# A helical minibinder for a DM2 domain from Vitrella brassicaformis

A tryptophan, set in a helix among lysines and an asparagine, was the most distinctive residue of the site on this target, the DM2 domain-containing protein of Vitrella brassicaformis. Every structure and binding effect described here was computed, and none was measured in a laboratory.

Target sequence: MAAAAAAKKVGGLHKAMQLSPALASFMGRKQASRIDVNKAIWAHIKQNNLQKEKELRTILPDAQLKPLLSDREELNMFELPRELNKHFTKLPEADK

Starting binder, 89 residues: SEFSEEEIDKLLEEFLAEFKEELEELEEEYDEDEVIDIAKDLGVNGKYYMANVVGEKVTPKRFNSKMEALIDALEAGDLEAVKEILKKP

Folding the sequences together gives this model.
């Protein structure tokens, strides 16, 4: 039966989140959705050639990404979510 | 930007297997609400990784269908649906 109402989505991928100071500096704004952040991160990775040659799953953070990624010199792309999650905080349910 | 169809299928299979392993590890460390939040990042991360690596126009229809189902389940916060999607080849 229509269980959609009972398991209400906790929040959409497009929901604005409060960003940590480091992530806000990278994004140029204080709030963004998870999708916005991931898109910007990967655009930055591509534009600056931050994938290891012939090992595209391996990321080589530059000076702009390192503050987001615990100053890692190298990480696997599957480690990004744990690192990035530290930089999101749910916004208070705004009354307006 | 030149991956064969077999290479792209391999990347999808590896991504899905690693997603499943990471999800299991997250469930050991975090409560459900946090697991859902991190898993959302993991799914979106995979989507943009694949688009960056192989290009959206060359991405196989099988991959797109699977990723869309996964992203939809994650957006709903439905971890059981996510797990069902990950069980299927």
């Amino acid at each position: 039966m229509a269980a959609a109402a009972a398991a209400k989505k906790v929040g959409g991928l497009h929901k604005a989140m409060q960003l940590s100071p480091a992530l806000a500096s990278f994004m140029g704004r204080k709030q963004a959705s998870r999708i916005d952040v991931n898109k910007a991160i990967w655009a930055h990775i591509k534009q600056n050639n931050l994938q290891k040659e012939k090992e595209l799953r391996t990321i080589l953070p530059d000076a702009q990404l390192k503050p987001l990624l615990s100053d890692r010199e190298e990480l696997n792309m599957f480690e990004l979510p744990r690192e990035l999650n530290k930089h999101f905080t749910k916004l208070p349910e705004a009354d307006k | 930007s030149e991956f064969s169809e077999e290479e792209i299928d391999k990347l999808l299979e590896e991504f899905l297997a690693e997603f499943k392993e990471e999800l299991e590890e997250l469930e050991e460390e975090y409560d459900e609400d946090e697991v859902i939040d991190i898993a959302k990042d993991l799914g979106v991360n995979g989507k943009y990784y694949m688009a960056n690596v192989v290009g959206e126009k060359v991405t196989p229809k099988r991959f797109n269908s699977k990723m869309e189902a996964l992203i939809d389940a994650l957006e709903a916060g439905d971890l059981e649906a996510v797990k069902e999607i990950l069980k299927k080849p």

Helix 2 of the binder met that tryptophan, target W42, through N45, Y48, Y49 and N52. Helix 1 placed F15 against target F78 and offered glutamates to target R57 and R82, while helix 3 reached target L13. A script chose the replacements, making each mutant from the best design so far.

## Beside the target's W42

Binder Y48→I was tried, and binding dropped sharply in the model. The tyrosine had lain against target N38, K39 and W42, whereas the mutant could not be placed reliably on the target. Isoleucine branches right next to the backbone, which may have suited this helical position poorly.

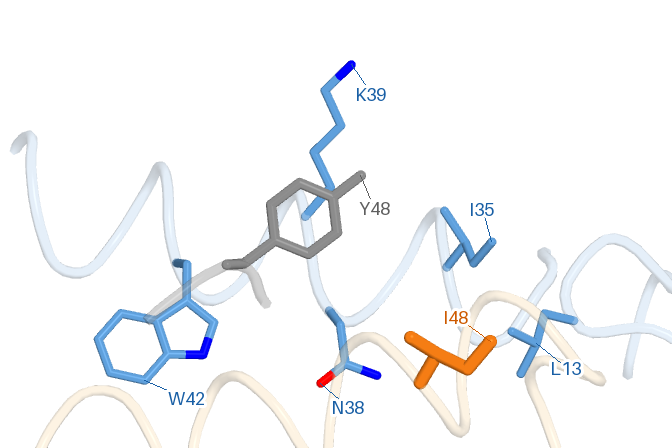
Y48→I laid onto the earlier design's pose near target N38, K39 and W42, with the old side chain gray, the new one orange and target residues blue. The close-ups each come from a single predicted structure, whose polar contacts are dashed; the text goes by what most predictions agree on, which may be fewer bonds.

With Y49→M in the binder, predicted affinity fell. Y49 had spanned target W42, L56, R57 and M77, and the mutant's position on the target was uncertain. A flexible methionine probably filled that broad hollow less well than a flat ring.

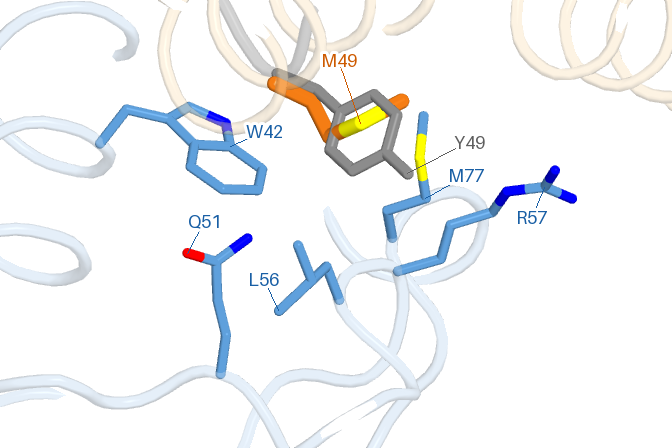
Y49→M with target W42, L56, R57 and M77.

## The edge at the target's R34 and L13

When binder D41→T was applied, binding was expected to weaken greatly. The aspartate had rested against target R34 and P81 and formed a salt bridge with R34. No dependable complex emerged with threonine, whose branched shape and modest helix preference may have mattered more than the missing charge.

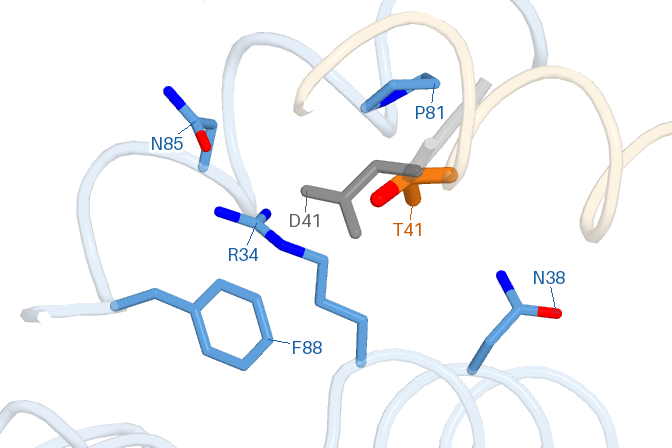
D41→T with target R34, N38 and P81.

Together, K40→Y and N52→L made for a much worse predicted binder. Binder K40 had touched target L13, while N52 had lain against target W42 and K46 and hydrogen-bonded to Q51. Leucine could not make that bond, but with no trustworthy model of the complex, neither replacement could be singled out.

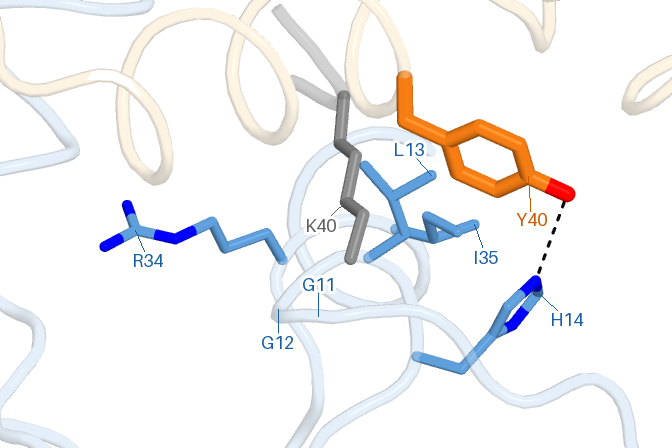
K40→Y with target L13, R34 and I35.

The mutant carrying K40→N and E75→V was computed to bind far more weakly than the best design so far. Both original binder residues had leaned on target L13, and the mutant found no well-defined placement. Shorter side chains may have left that leucine uncovered, although their separate effects were unknown.

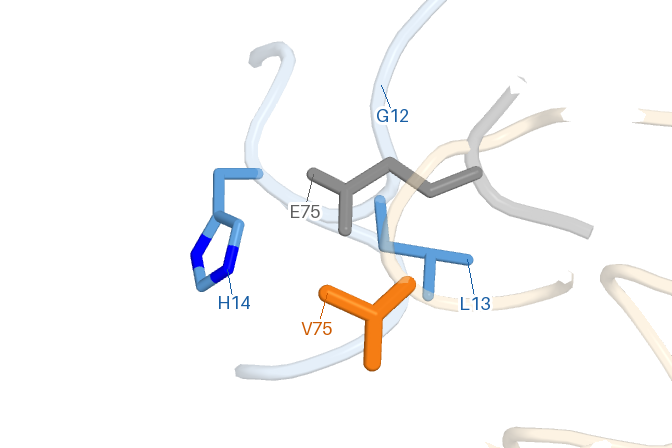
E75→V laid onto the earlier design's pose, near target G12, L13 and H14.

On prediction, K40→L with L74→V made binding much weaker. Binder K40 had met target L13, but L74 had made no lasting contact with the target. The binding arrangement was again unresolved, and a disturbance of the binder's own packing was as plausible as a loss at the interface.

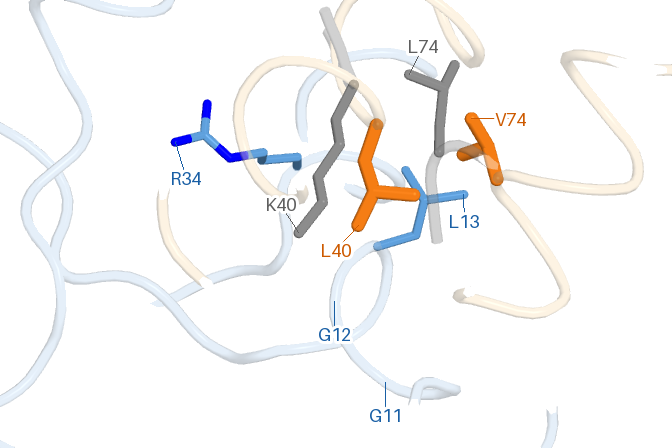
K40→L and L74→V with target G12, L13 and R34.

## Across the target's F78, W42 and P81

Binder F15→M was tried, and modelled binding dropped steeply. F15 had sat against target F78, and the mutant could not be positioned with any certainty. In this design, the meeting of the aromatic rings may have helped hold helix 1 in place.

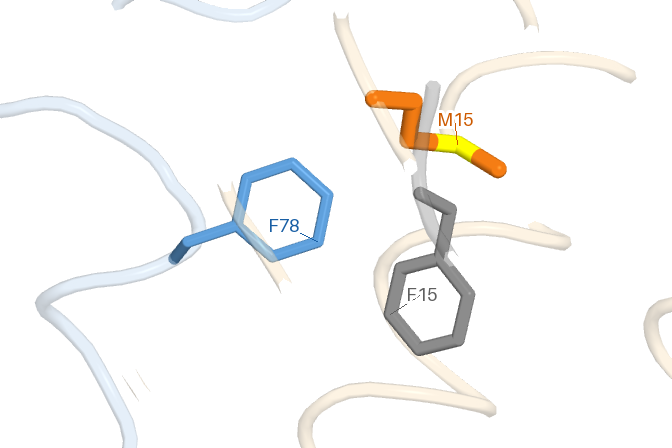
F15→M with target F78.

Through Y48→D and Y49→E, the binder's predicted affinity fell a long way. The tyrosines had flanked target W42, with Y48 also reaching N38 and K39, and Y49 reaching L56, R57 and M77. No reliable complex formed. Despite the basic residues nearby, carboxylates were probably poor cover for so much nonpolar surface.

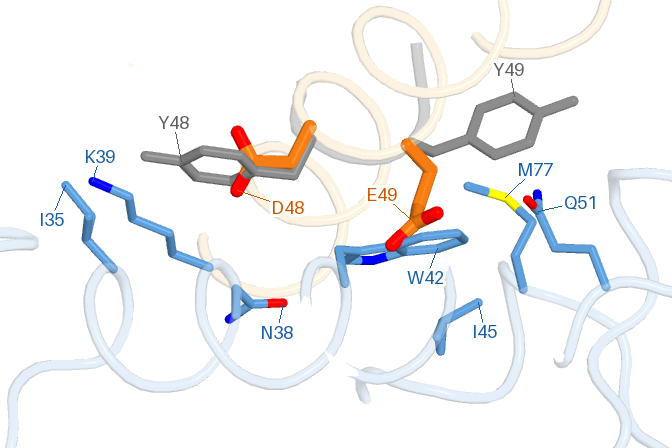
Y48→D and Y49→E laid onto the earlier design's pose, near target N38, K39, W42 and M77.

When binder I38→H was applied, binding was predicted to weaken severely. The isoleucine had nestled against target P81 and N85, while the mutant had no convincing bound arrangement. A rigid, polar imidazole presumably fitted beside the proline less well than an aliphatic side chain.

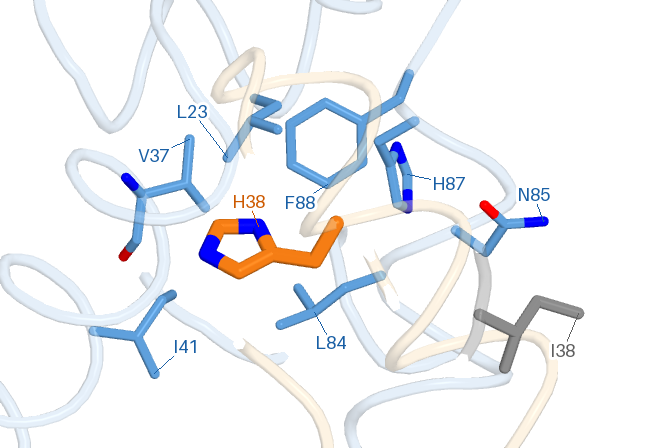
I38→H laid onto the earlier design's pose, near target L84, N85 and F88.

## Along helix 2 and the loop before it

Against the target, G43→A made for a better binder in the model. Neither residue at binder position 43 held a steady contact with the target. Elsewhere, binder E75 traded its contact with target L13 for a hydrogen bond to the backbone of G12, and binder L26 left target R82. Alanine favors helices more than glycine does, so the gain may have come from a steadier helix 2. The replacement was carried forward.

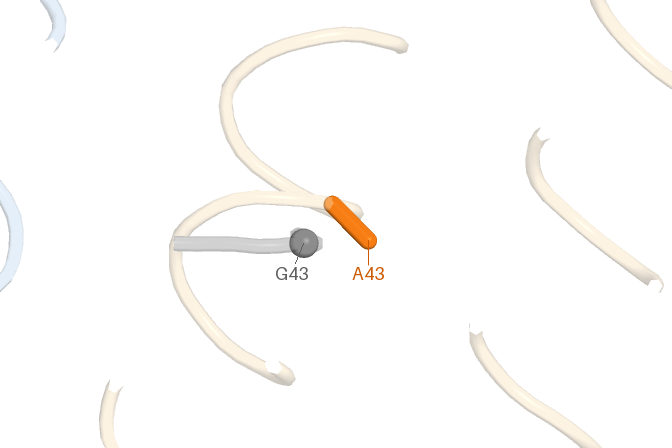
G43→A, with no target residue close enough to be drawn.

The Y30→E mutant was a weaker predicted binder than the best design so far. Binder Y30, in a loop, had only grazed target R82, and the glutamate made no steady contact with the target. Binder E34 gained a hydrogen bond to target N85, while binder Y49 lost target L56. Simply adding an acid near an arginine did not produce a salt bridge.

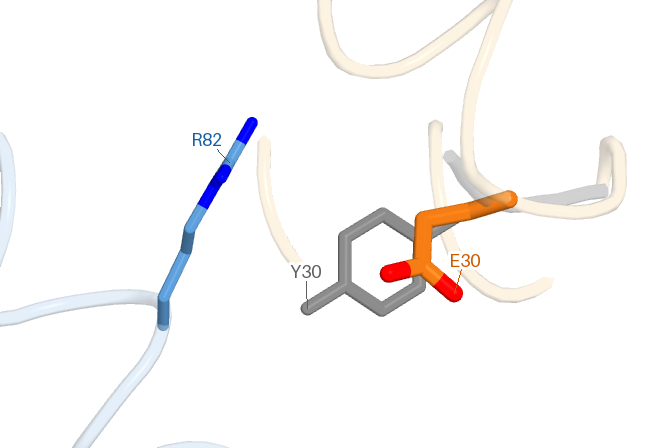
Y30→E with target R82.

By the calculation, G46→P with Y49→R made binding far weaker. Binder G46 had brushed target M77, and Y49 had filled the space among target W42, L56, R57 and M77. The mutant could not be placed dependably. Proline could have bent helix 2, and arginine could have been repelled by target R57, but the pair did not separate these possibilities.

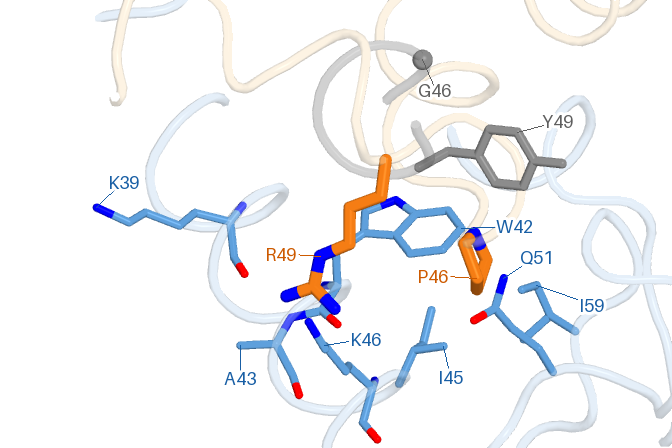
G46→P and Y49→R laid onto the earlier design's pose, near target W42, I45, K46 and Q51.

Binder Y48→L was tried, and binding rose in the model. In the design carrying A43, the tyrosine had touched target K39 and W42, and leucine reached N38 as well. Binder D41 and N45 gained hydrogen bonds to target N38, and binder L26 returned to target R82. Meanwhile, binder V44 lost target N38, and N45 lost its bond to the backbone of target M77.

Leucine branches farther from the backbone than isoleucine and is smaller than tyrosine, which may have let the helix settle more snugly. L48 joined A43 in the best design so far.

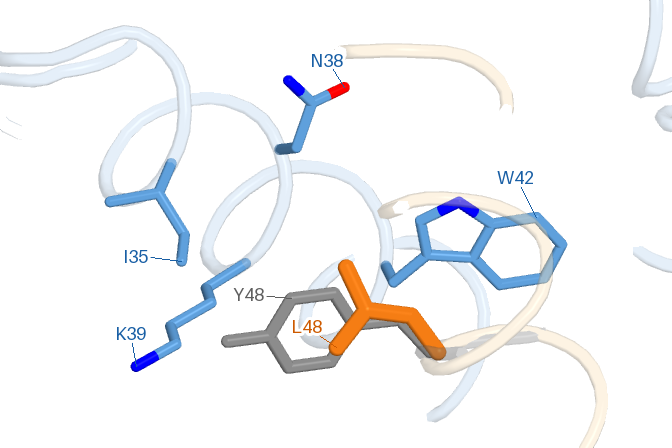
Y48→L with target N38, K39 and W42.

## The target's nonpolar surfaces at F78 and L13

With L42→K in the binder, computed affinity fell drastically. The leucine had covered target F78 and P81, and the mutant gave no credible bound structure. Lysine probably brought a charge into a nonpolar patch, with target R82 close by.

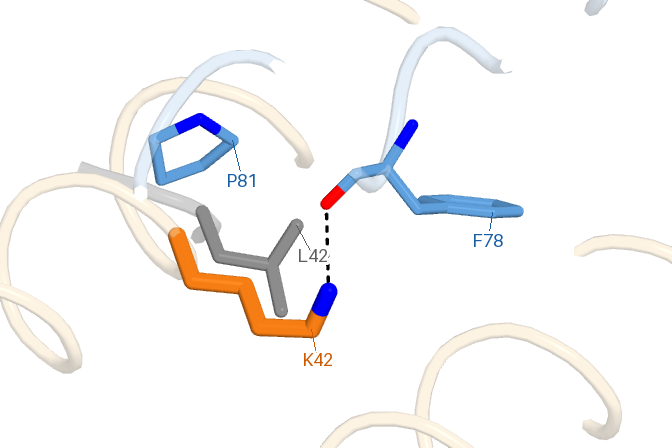
L42→K with target F78 and P81.

When binder I71→F was applied, binding was expected to weaken considerably. Isoleucine had only skimmed target L13, whereas phenylalanine pressed against it. Binder V44 regained target N38, and binder N45 touched target P81 and switched a hydrogen bond from N38 to the M77 backbone. Binder L26 lost target R82. These exchanges did not explain so large a drop, though the bulky ring may have crowded the binder's helices.

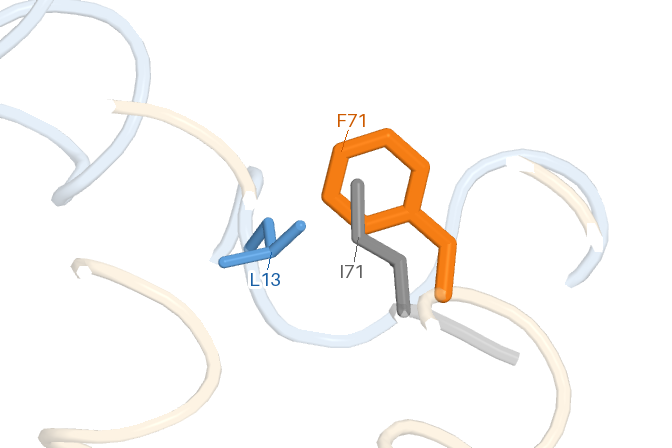
I71→F with target L13.

Binder F15→M, now made alongside A43 and L48, left predicted binding essentially unchanged. Methionine kept the contact with target F78, which binder F19 and E22 also reached. Binder E18 gained a hydrogen bond to target N76, while binder D37 lost its contact and salt bridge with target R34. The replacement that had been so costly earlier was tolerated here, perhaps because helix 2 now anchored the complex better. F15 was retained.

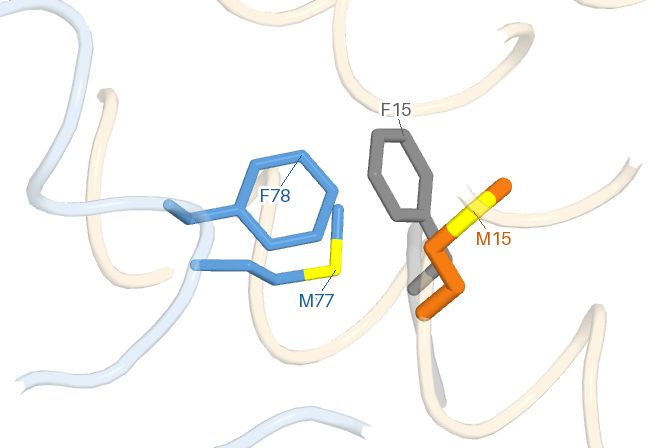
F15→M with target M77 and F78.

## Facing the target's P81 and N38

The mutant carrying I38→L and D41→Q was predicted to bind far more strongly than the best design so far. Binder L38 kept the isoleucine's contacts with target P81 and N85 but not R82. Binder Q41 stayed against target R34 and P81, without the aspartate's salt bridge to R34 or hydrogen bond to N38.

Binder F19 and E22 reached target F78, and E18 hydrogen-bonded to target N76. Binder D37, V44 and N52 lost, respectively, their packing with target R34, contact with L13 and hydrogen bond to Q51. Both new residues are good helix formers and may have improved the overall seating, but neither could be credited alone. Both were carried forward.

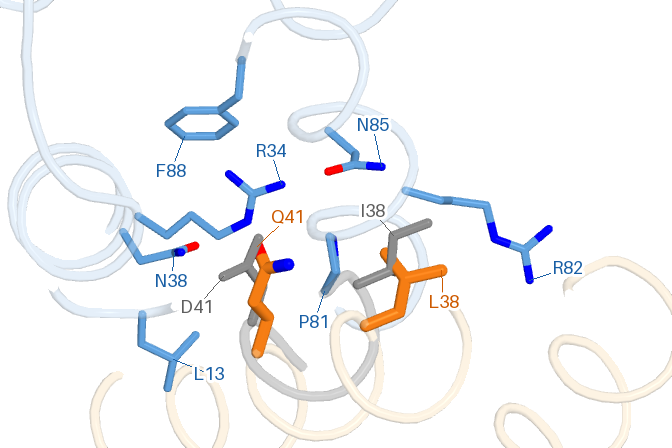
I38→L and D41→Q with target R34, N38, P81 and N85.

On this prediction, binder L48→Y made binding much weaker. Tyrosine kept leucine's contacts with target K39 and W42 but lost N38, and binder E18 no longer lay against target R57. This agreed with the earlier comparison in suggesting that leucine fitted the spot better, so L48 stayed.

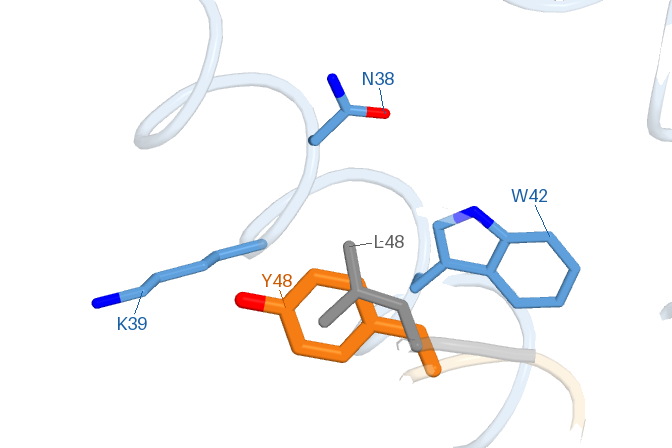
L48→Y with target N38, K39 and W42.

## What the target wants from a binder

The best design overall carried I38→L, D41→Q, G43→A and Y48→L. It was predicted to bind far better than the starting design, and its interface was modelled with confidence.

Final binder: SEFSEEEIDKLLEEFLAEFKEELEELEEEYDEDEVIDLAKQLAVNGKLYMANVVGEKVTPKRFNSKMEALIDALEAGDLEAVKEILKKP

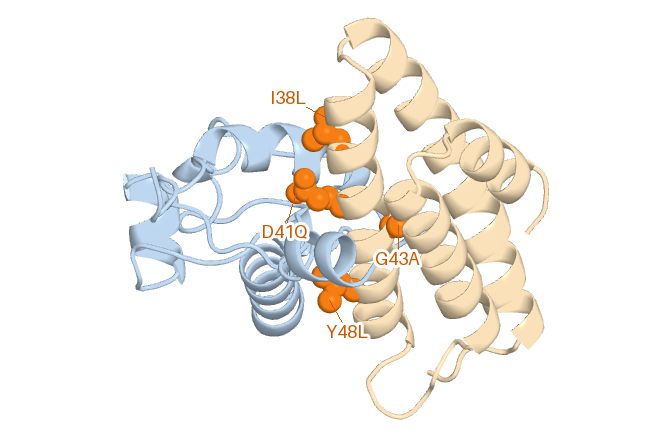
The whole final complex, with the target pale blue, the binder pale orange and the side chains that differ from the start as orange spheres.

The predictions favored an interface carried by binder helix 2. Around target W42, they preferred leucine to tyrosine or isoleucine at binder position 48, and tyrosine to methionine at 49. Binder N45 and N52 supplied hydrogen bonds there. Target F78 and P81 appeared to want nonpolar cover from binder L42, with L38 beside P81 and binder F15 and F19 against F78. Position 15 accepted methionine only in a more developed design.

At binder position 41, glutamine was favored in combination with L38, so a salt bridge from there to target R34 was dispensable. Alanine was favored over glycine at 43, away from direct contact. The helix 1 glutamates kept their salt bridges, E14 and E18 with target R57 and E22, E25 and E29 with target R82, although none was tested by replacement.

The predictions argued against side chains branched next to the backbone at binder positions 41 and 48, histidine at 38, lysine at 42, glutamate at 30 and phenylalanine at 71. Mutants that put charges at 48 or 49, put proline at 46, or replaced K40 also fared badly, though only in pairs. Overall, the models favored a steady helix with well-fitted nonpolar side chains at the center and acids facing the target's R57 and R82 at the rim.